Engineer: The target is a Paenibacillus larvae replication-relaxation protein, or possibly one domain of it.

Target sequence: MIDRFGHICSTQLCRLLRNEMSYVTVYAALKRLRYLGLIEGQKIGSKLLLCIKPKGTKFMGSNLSPFTKAKIYDLNHLLLMNDCLLALKHAEDQRGKEFRFITERELRSRYIENFLTRAERKIPGNLKSIPERIPDFVVQDEFGDIAYEIELTQKSSKRYIKKLERYKGQCINGDYRLVRYICSTDRILDVVKVAASKASFPKEMLQFGTVKAVLQHGKN

Starting binder: MSKKEMVKELAKAYKKYKKEHDKLVKKGEKAPPKERKKYVKQLEKLAEKTKNLLYKFQKKGVAGSPPFQSLFVLLNEMNINIRLLR

Here is the predicted structure of the unmutated complex.
């Protein structure tokens, strides 16, 4: 699980595994994995942040791309993506439905494998641009794939239009049936709605929500 | 080809493809599981036609037009129904 996320805090991991392992069992396993050098743990405030180490990726036999440790200013967005994903999982678990998802780290690895040659992978600009070309995460159901965008801070209208134009092509290709924007404020939500209108994105394939509503729905 | 002609072609295609889509979905839903495969294959061919038509016109200034948007939504419906009938 840690390898799928790249970064996850210990409380998020406990919530993810709550139907499989006790809190005590999870922390005992984490202590052992840290001792073996397979994962790294770092306290940030009251949270224990976990990330996969190269030895851990090798031990798991992971096909995922090499892990790059996130910078501090990206960390709030990454942890918010995890919180939103867990809230959605909790809601589906209460409905008795299987929850299937693809993390940003997994999406990044698939992008590299499918769209970059070995030579292109060595060009840092190609790797650096990947976050603009993939969703924050994907949720899968019987109807198809849903791309999620978690908007913590407002971006330019031009950036939103560009990404929505890319999503249009992906939806035509059948990659996603629906795009969902989960925004931290109503202001960001309104900016994205305007950008979607300018990009001529069909309203039937675009949904909006707030971070607050998503997290409240998953608390139960 | 003028934008007016492209929009007219898209509108004509939408009416034809929607009628065929609705017919295939109805037949597939009524068919026993053994017979659904042939209707799914026909839906897949129709979806491919729709996708190719949208690709043909997407960068020619008509992507905002009502018939283009309708075909786009219809393609999404085709893909959903293909998954449901499999």
């Amino acid at each position: 699980m840690i390898d799928r996320f790249g970064h996850i805090c210990s409380t998020q991991l406990c919530r993810l595994l709550r139907n499989e392992m006790s809190y005590v069992t999870v922390y005992a396993a984490l202590k052992r994995l840290r001792y073996l050098g397979l994962i790294e743990g770092q306290k940030i405030g009251s949270k224990l942040l976990l990330c996969i180490k190269p030895k851990g990726t090798k031990f798991m036999g992971s096909n995922l791309s090499p892990f790059t440790k996130a910078k501090i200013y990206d960390l709030n967005h990454l942890l918010l993506m995890n919180d939103c994903l867990l809230a959605l999982k909790h809601a589906e678990d209460q409905r008795g439905k299987e929850f299937r998802f693809i993390t940003e780290r997994e999406l990044r690895s698939r992008y590299i494998e499918n769209f970059l040659t070995r030579a292109e992978r060595k060009i840092p600009g190609n790797l650096k641009s990947i976050p603009e070309r993939i969703p924050d995460f994907v949720v899968q159901d019987e109807f198809g794939d849903i791309a999620y965008e978690i908007e913590l801070t407002q971006k330019s209208s031009k950036r939103y239009i560009k990404k929505l134009e890319r999503y249009k092509g992906q939806c035509i290709n059948g990659d996603y049936r629906l795009v969902r924007y989960i925004c931290s404020t109503d202001r960001i939500l309104d900016v994205v709605k305007v950008a979607a209108s300018k990009a001529s994105f069909p309203k039937e394939m675009l949904q909006f929500g707030t971070v607050k509503a998503v997290l409240q729905h998953g608390k139960n | 080809m003028s934008k007016k002609e492209m929009v007219k072609e898209l509108a004509k295609a939408y009416k034809k493809y929607k009628k065929e889509h609705d017919k295939l979905v109805k037949k597939g839903e009524k068919a026993p599981p053994k017979e659904r495969k042939k209707y799914v294959k026909q839906l897949e061919k129709l979806a491919e036609k729709t996708k190719n038509l949208l690709y043909k016109f997407q960068k020619k200034g008509v992507a905002g037009s009502p018939p283009f948007q309708s075909l786009f939504v219809l393609l999404n419906e085709m893909n959903i129904n293909i998954r449901l009938l499999r």

How does this 86-residue minibinder sit?

Analyst: Every structure and outcome here is a computer prediction, not a measurement. The binder uses its second and third helices. Its Lys51, Leu54, Tyr55 and Leu75 gather around the target's Ile172, and its Phe72 lies among the target's Lys168, Cys171, Ile172, Pro202 and Met205. Farther along helix 3, its Ile80, Arg83 and Leu84 meet the target's loop residue Phe143. Throughout, residues numbered above 86 are the target's.

Engineer: Should I expect N79D with L84Q to leave binding intact, or change it?

Analyst: Change it, much for the worse, with no reliable pose predicted. In helix 3, Asn79 only grazes Gly174, while Leu84 rests on Phe143. Polar glutamine probably suits that aromatic ring poorly, though the new charge at 79 may also matter.

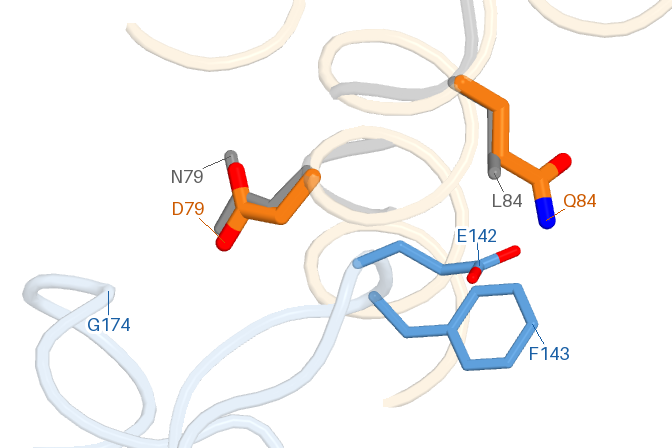
N79D and L84Q overlaid on the earlier pose near Phe143 and Gly174, with old side chains gray, new ones orange and target residues blue. Only one of the repeated predictions is pictured each time, with dashes for its possible hydrogen bonds; a bond that most other predictions lack is treated as absent in the text.

Engineer: Would F72T with L84M hurt how this binder sticks?

Analyst: Yes, it's predicted to hurt badly, leaving the placement uncertain. Threonine is probably too small and polar for the largely hydrophobic patch under Phe72. Methionine keeps position 84 nonpolar beside Phe143, but its effect can't be separated.

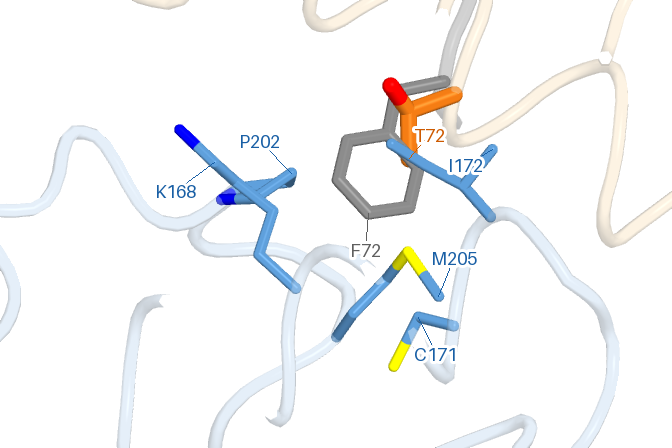
F72T among Lys168, Cys171, Ile172, Pro202 and Met205.

Engineer: How does the Y55W, K60A, N79R mutant fare against the working design?

Analyst: It fares better in the prediction and becomes the working design. In helix 2, Trp55 keeps tyrosine's contact with Ile172 and hydrogen bond to Asn173, and its larger ring also reaches Gly169. Arg79 is long enough to hydrogen-bond to the backbone of Cys171 and Ile172. Position 60 has no lasting target contact either way, and Ile80 loses touch with Arg177. The new contacts plausibly explain the gain, but no substitution is isolated.

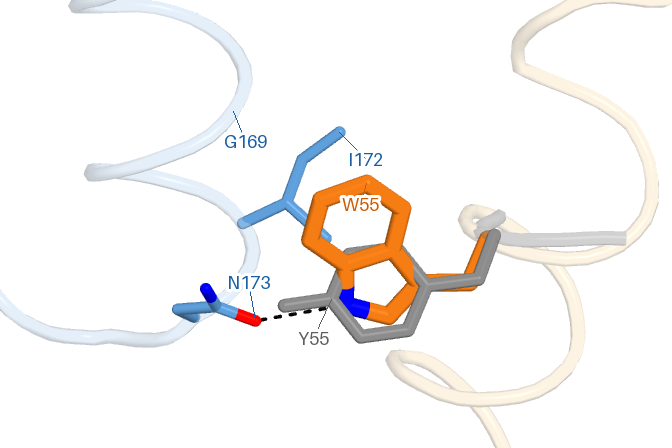
Y55W beside Gly169, Ile172 and Asn173.

Engineer: Should I expect Q58L with A63S to change binding?

Analyst: Yes, for the better, by prediction, so both carry forward. Gln58 in helix 2 only brushes the target, whereas nonpolar Leu58 settles against Ile172. In the binder's loop, Ser63 adds a hydrogen bond to Lys168 that alanine's side chain cannot make. Either could outweigh the lost packing between Asn76 and Arg177.

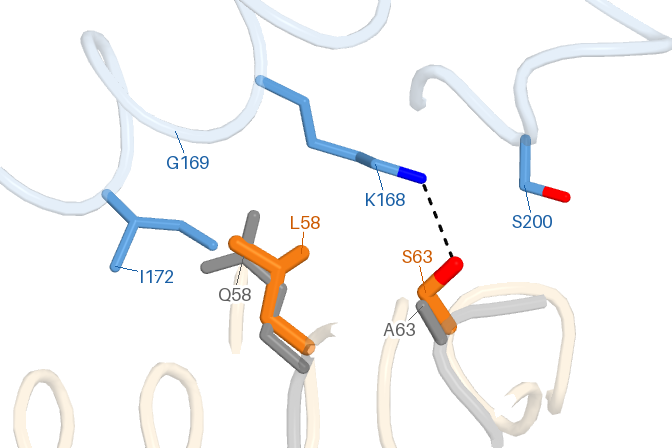
Q58L and A63S near Lys168, Gly169, Ile172 and Ser200.

Engineer: Would K51E with I80S hurt?

Analyst: Yes, severely, and no dependable complex is predicted. Lys51 lies against Ile172, and glutamate shortens it and reverses its charge. Serine removes most of the hydrocarbon that Ile80 presents to Phe143. Both may weaken nonpolar packing.

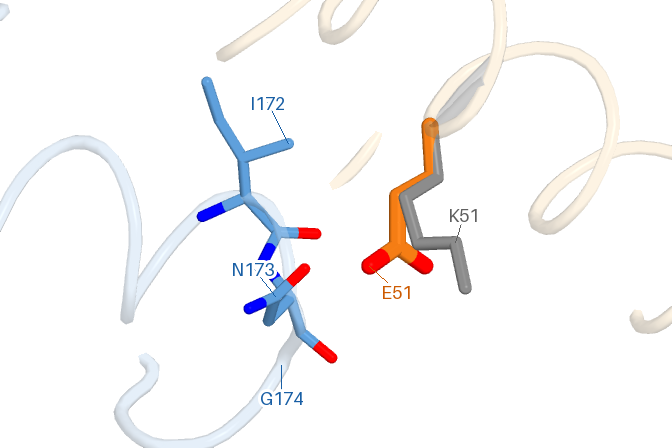
K51E overlaid on the earlier pose near Ile172, Asn173 and Gly174.

Engineer: How does R79W with L84R compare?

Analyst: It fares far worse, with no settled pose in the model. Tryptophan is unlikely to reproduce Arg79's backbone hydrogen bonds, and arginine puts a charge where Leu84 meets Phe143.

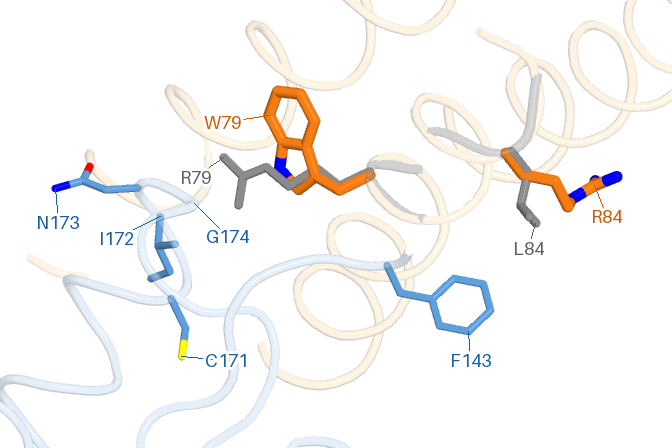
R79W and L84R overlaid on the earlier pose near Phe143, Cys171, Ile172 and Gly174.

Engineer: Should I expect L58I with R79N to leave binding intact?

Analyst: No, predicted binding falls sharply and the pose becomes unclear. Asparagine is probably too short for Arg79's hydrogen bonds, and isoleucine changes the shape facing Ile172. Yet the starting design has Asn79 too, so the contacts don't explain so large a drop.

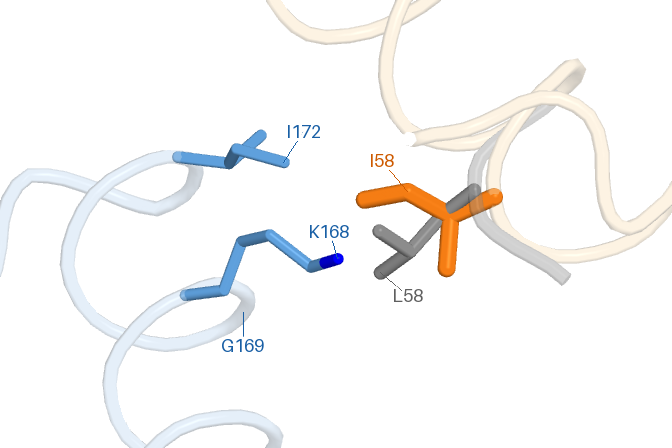
L58I overlaid on the earlier pose near Lys168, Gly169 and Ile172.

Engineer: Would L54A with R83F hurt?

Analyst: Yes, it's predicted to hurt a great deal. Ala54 still touches Ile172, with less bulk than leucine. Phe83 meets Glu142 and Phe143, but gives up Arg83's contact with Gly144 and hydrogen bond to the Phe143 backbone. Those losses seem to outweigh Trp55's regained hydrogen bond to Asn173.

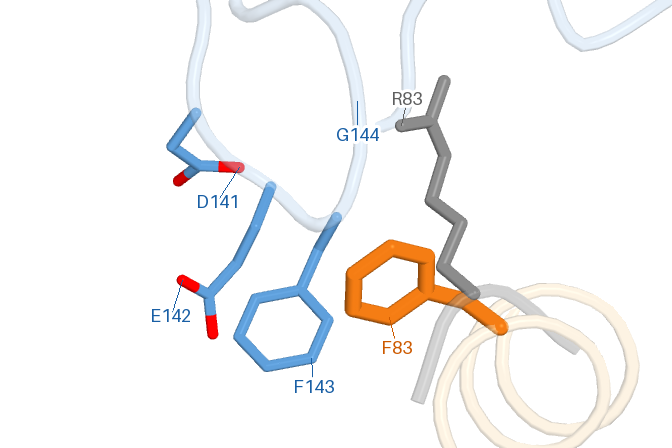
R83F beside Asp141, Glu142, Phe143 and Gly144.

Engineer: How does the L58D, V73H, R79Y mutant fare?

Analyst: About equally in the prediction, so the working design stays. Asp58 trades packing against Ile172 for a salt bridge to Lys168, and His73 touches Glu204 as valine does. Tyr79 keeps the backbone hydrogen bond to Ile172, loses the one to Cys171, and lies along Asn173 and Gly174. Elsewhere, Trp55 bonds to Asn173 and Asn76 regains packing with Arg177, while Arg83 stops leaning on Phe143. Gains and losses may cancel.

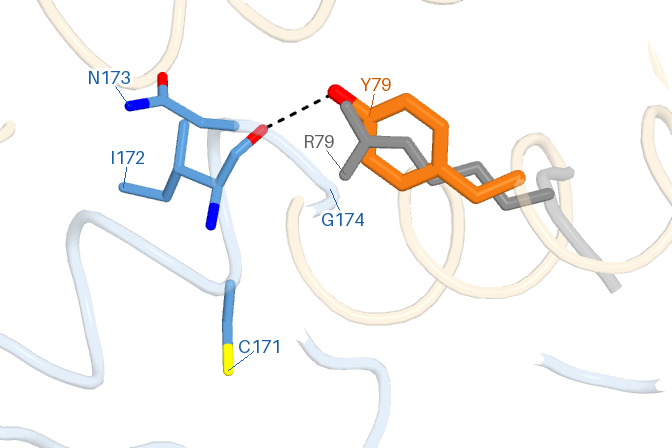
R79Y beside Cys171, Ile172, Asn173 and Gly174.

Engineer: Should I expect L75F with L84V to change binding?

Analyst: Yes, much for the worse, and the model cannot place the binder reliably. Both stay hydrophobic, so shape may be the issue: phenylalanine could crowd Ile172 where Leu75 fits, and valine could fall short of Phe143.

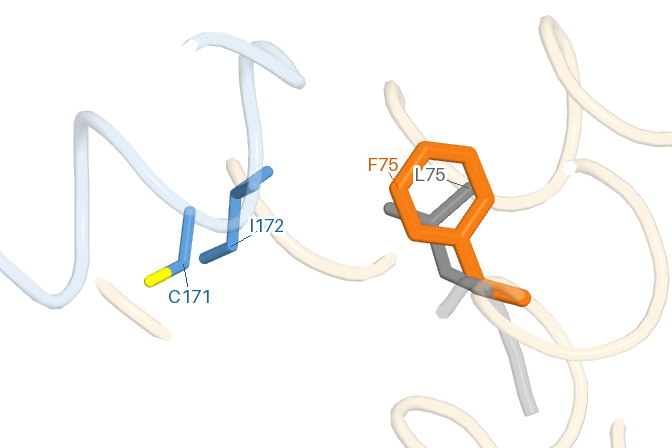
L75F beside Cys171 and Ile172.

Engineer: Would G64F, L75V and I80N together hurt?

Analyst: Yes, they're predicted to hurt heavily, with no clear docking. Gly64, in the loop, just skims Ser200 and may leave no room for a ring. Val75 offers Ile172 less reach, and Asn80 offers Phe143 a polar partner. Any of them could be responsible.

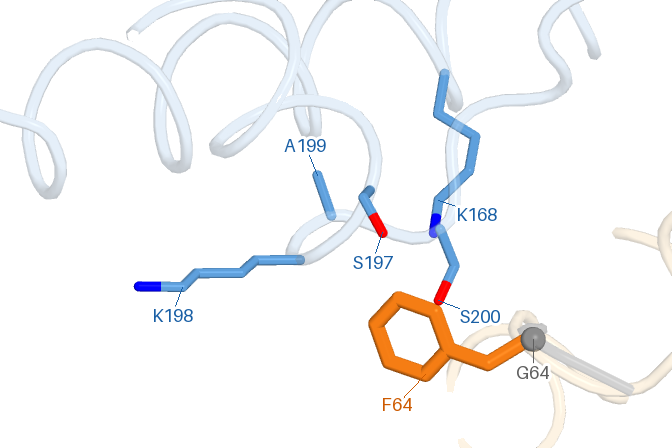
G64F overlaid on the earlier pose near Lys168, Ala199 and Ser200.

Engineer: How does L58G with F72L compare?

Analyst: It fares better by prediction and becomes the working design. Gly58 has no lasting target contact, while Leu72 keeps all of phenylalanine's partners. Trp55 recovers its hydrogen bond to Asn173, Ser63 now bonds to Lys168 through the backbone, and Gln69 swaps its hydrogen bond to Ser200 for packing. Smaller side chains may let the helices seat better, but the contacts alone don't explain the gain.

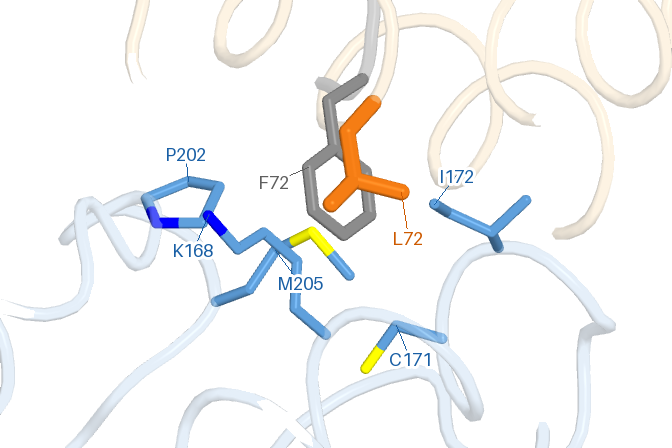
F72L among Lys168, Cys171, Ile172, Pro202 and Met205.

Engineer: Should I expect S63I with L72V to leave binding intact?

Analyst: No, expect a steep decline and an unresolved pose. Valine, like threonine earlier, is short and branches near the backbone, so it may underfill the patch at 72. Bulky Ile63 could also disturb the loop's bond to Lys168.

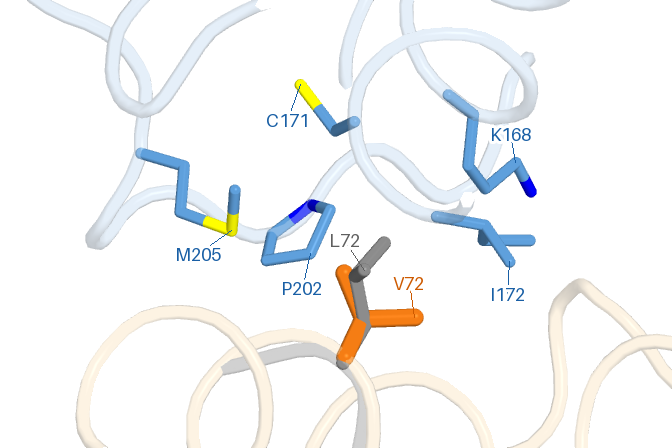
L72V overlaid on the earlier pose among Lys168, Cys171, Ile172, Pro202 and Met205.

Engineer: Would F68T, Q69L and R83I hurt?

Analyst: Yes, greatly, with no trustworthy arrangement predicted. These helix 3 substitutions remove Phe68's ring from Ile172, Gln69's amide from beside Ser200 and Pro202, and Arg83's long chain from Phe143 and Gly144. The blame can't be divided.

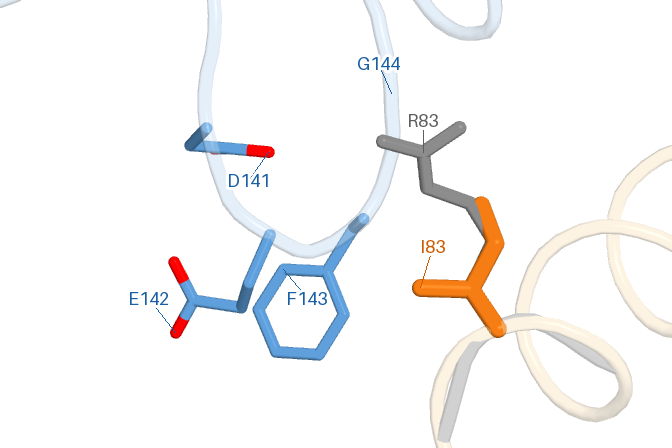
R83I overlaid on the earlier pose near Glu142, Phe143 and Gly144.

Engineer: How does the L54Y, Q69M, L75F mutant fare?

Analyst: Far worse, and its modelled position is uncertain. Leu54 and Leu75 both press against Ile172, so rings there may overcrowd it. Met69 also removes a polar group beside Ser200.

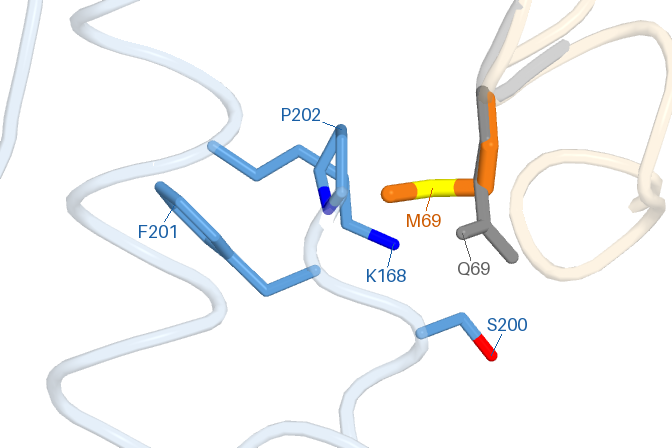
Q69M overlaid on the earlier pose near Ser200, Phe201 and Pro202.

Engineer: Should I expect G64D with L72F to change binding?

Analyst: Yes, for the worse in the prediction. Asp64 only skims Ser200, like glycine, and Phe72 has the same partners as leucine. Ser63 loses its backbone bond to Lys168, and Gln69 exchanges packing with Ser200 and Pro202 for a hydrogen bond to the Ser200 backbone. That fits a preference for leucine at 72, though losing glycine's flexibility could equally be the cause.

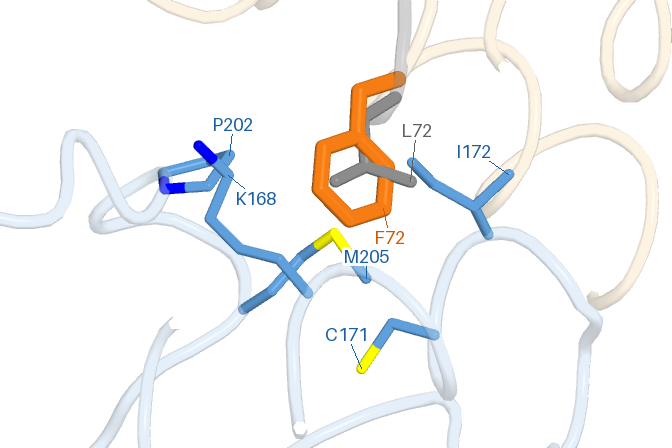
L72F among Lys168, Cys171, Ile172, Pro202 and Met205.

Engineer: Would N76A with R79E hurt?

Analyst: Yes, it's predicted to hurt badly, leaving no credible pose. Asn76 hydrogen-bonds to the Arg177 backbone and touches Met205. Neither alanine nor charged glutamate has a side-chain donor, so both sets of bonds to the target's backbone presumably go.

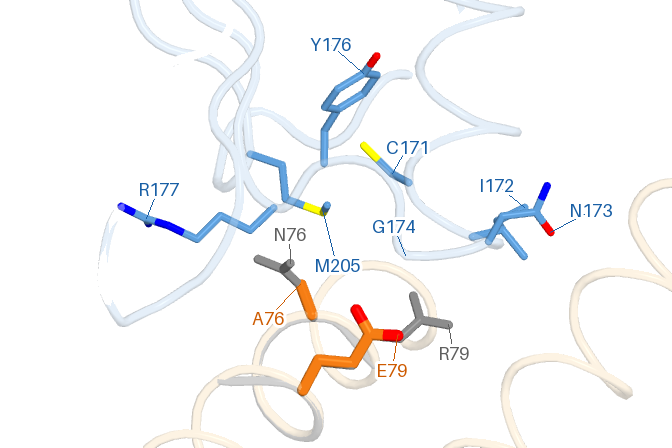
R79E and N76A overlaid on the earlier pose near Cys171, Ile172, Arg177 and Met205.

Engineer: Which design comes out best overall?

Analyst: The working design carrying Y55W, Q58G, K60A, A63S, F72L and N79R. It is predicted to bind far better than the start, with a confidently modelled interface.

Final binder: MSKKEMVKELAKAYKKYKKEHDKLVKKGEKAPPKERKKYVKQLEKLAEKTKNLLWKFGKAGVSGSPPFQSLLVLLNEMRINIRLLR

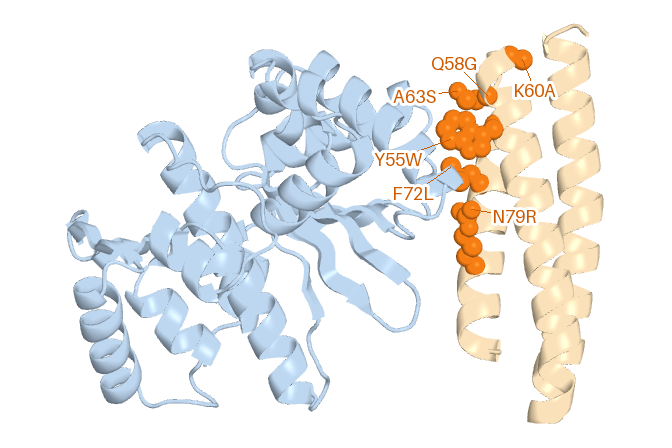
The whole final complex, with the target pale blue, the binder pale orange and side chains that differ from the start as orange spheres.

Engineer: What does this target want from a binder?

Analyst: The predictions favor a close-fitting nonpolar surround for the target's Ile172, from the binder's Leu54, Trp55, Phe68, Leu75 and the stem of Lys51. Position 72 suits leucine, with phenylalanine also workable. The target's Phe143 is covered by Ile80, Leu84 and the long chain of Arg83. Hydrogen bonds complete the fit: Trp55 to Asn173, Ser63 to Lys168, and Asn76 and Arg79 to the target's backbone. Position 58 needs no contact, and tyrosine can be tolerated at 79.

The predictions argue against short branched residues at 72, rings at 75, acids at 79, polar residues at 80, and replacing Gly64, Arg83 or Leu84. Every mutant combines substitutions, so each of these preferences remains an inference.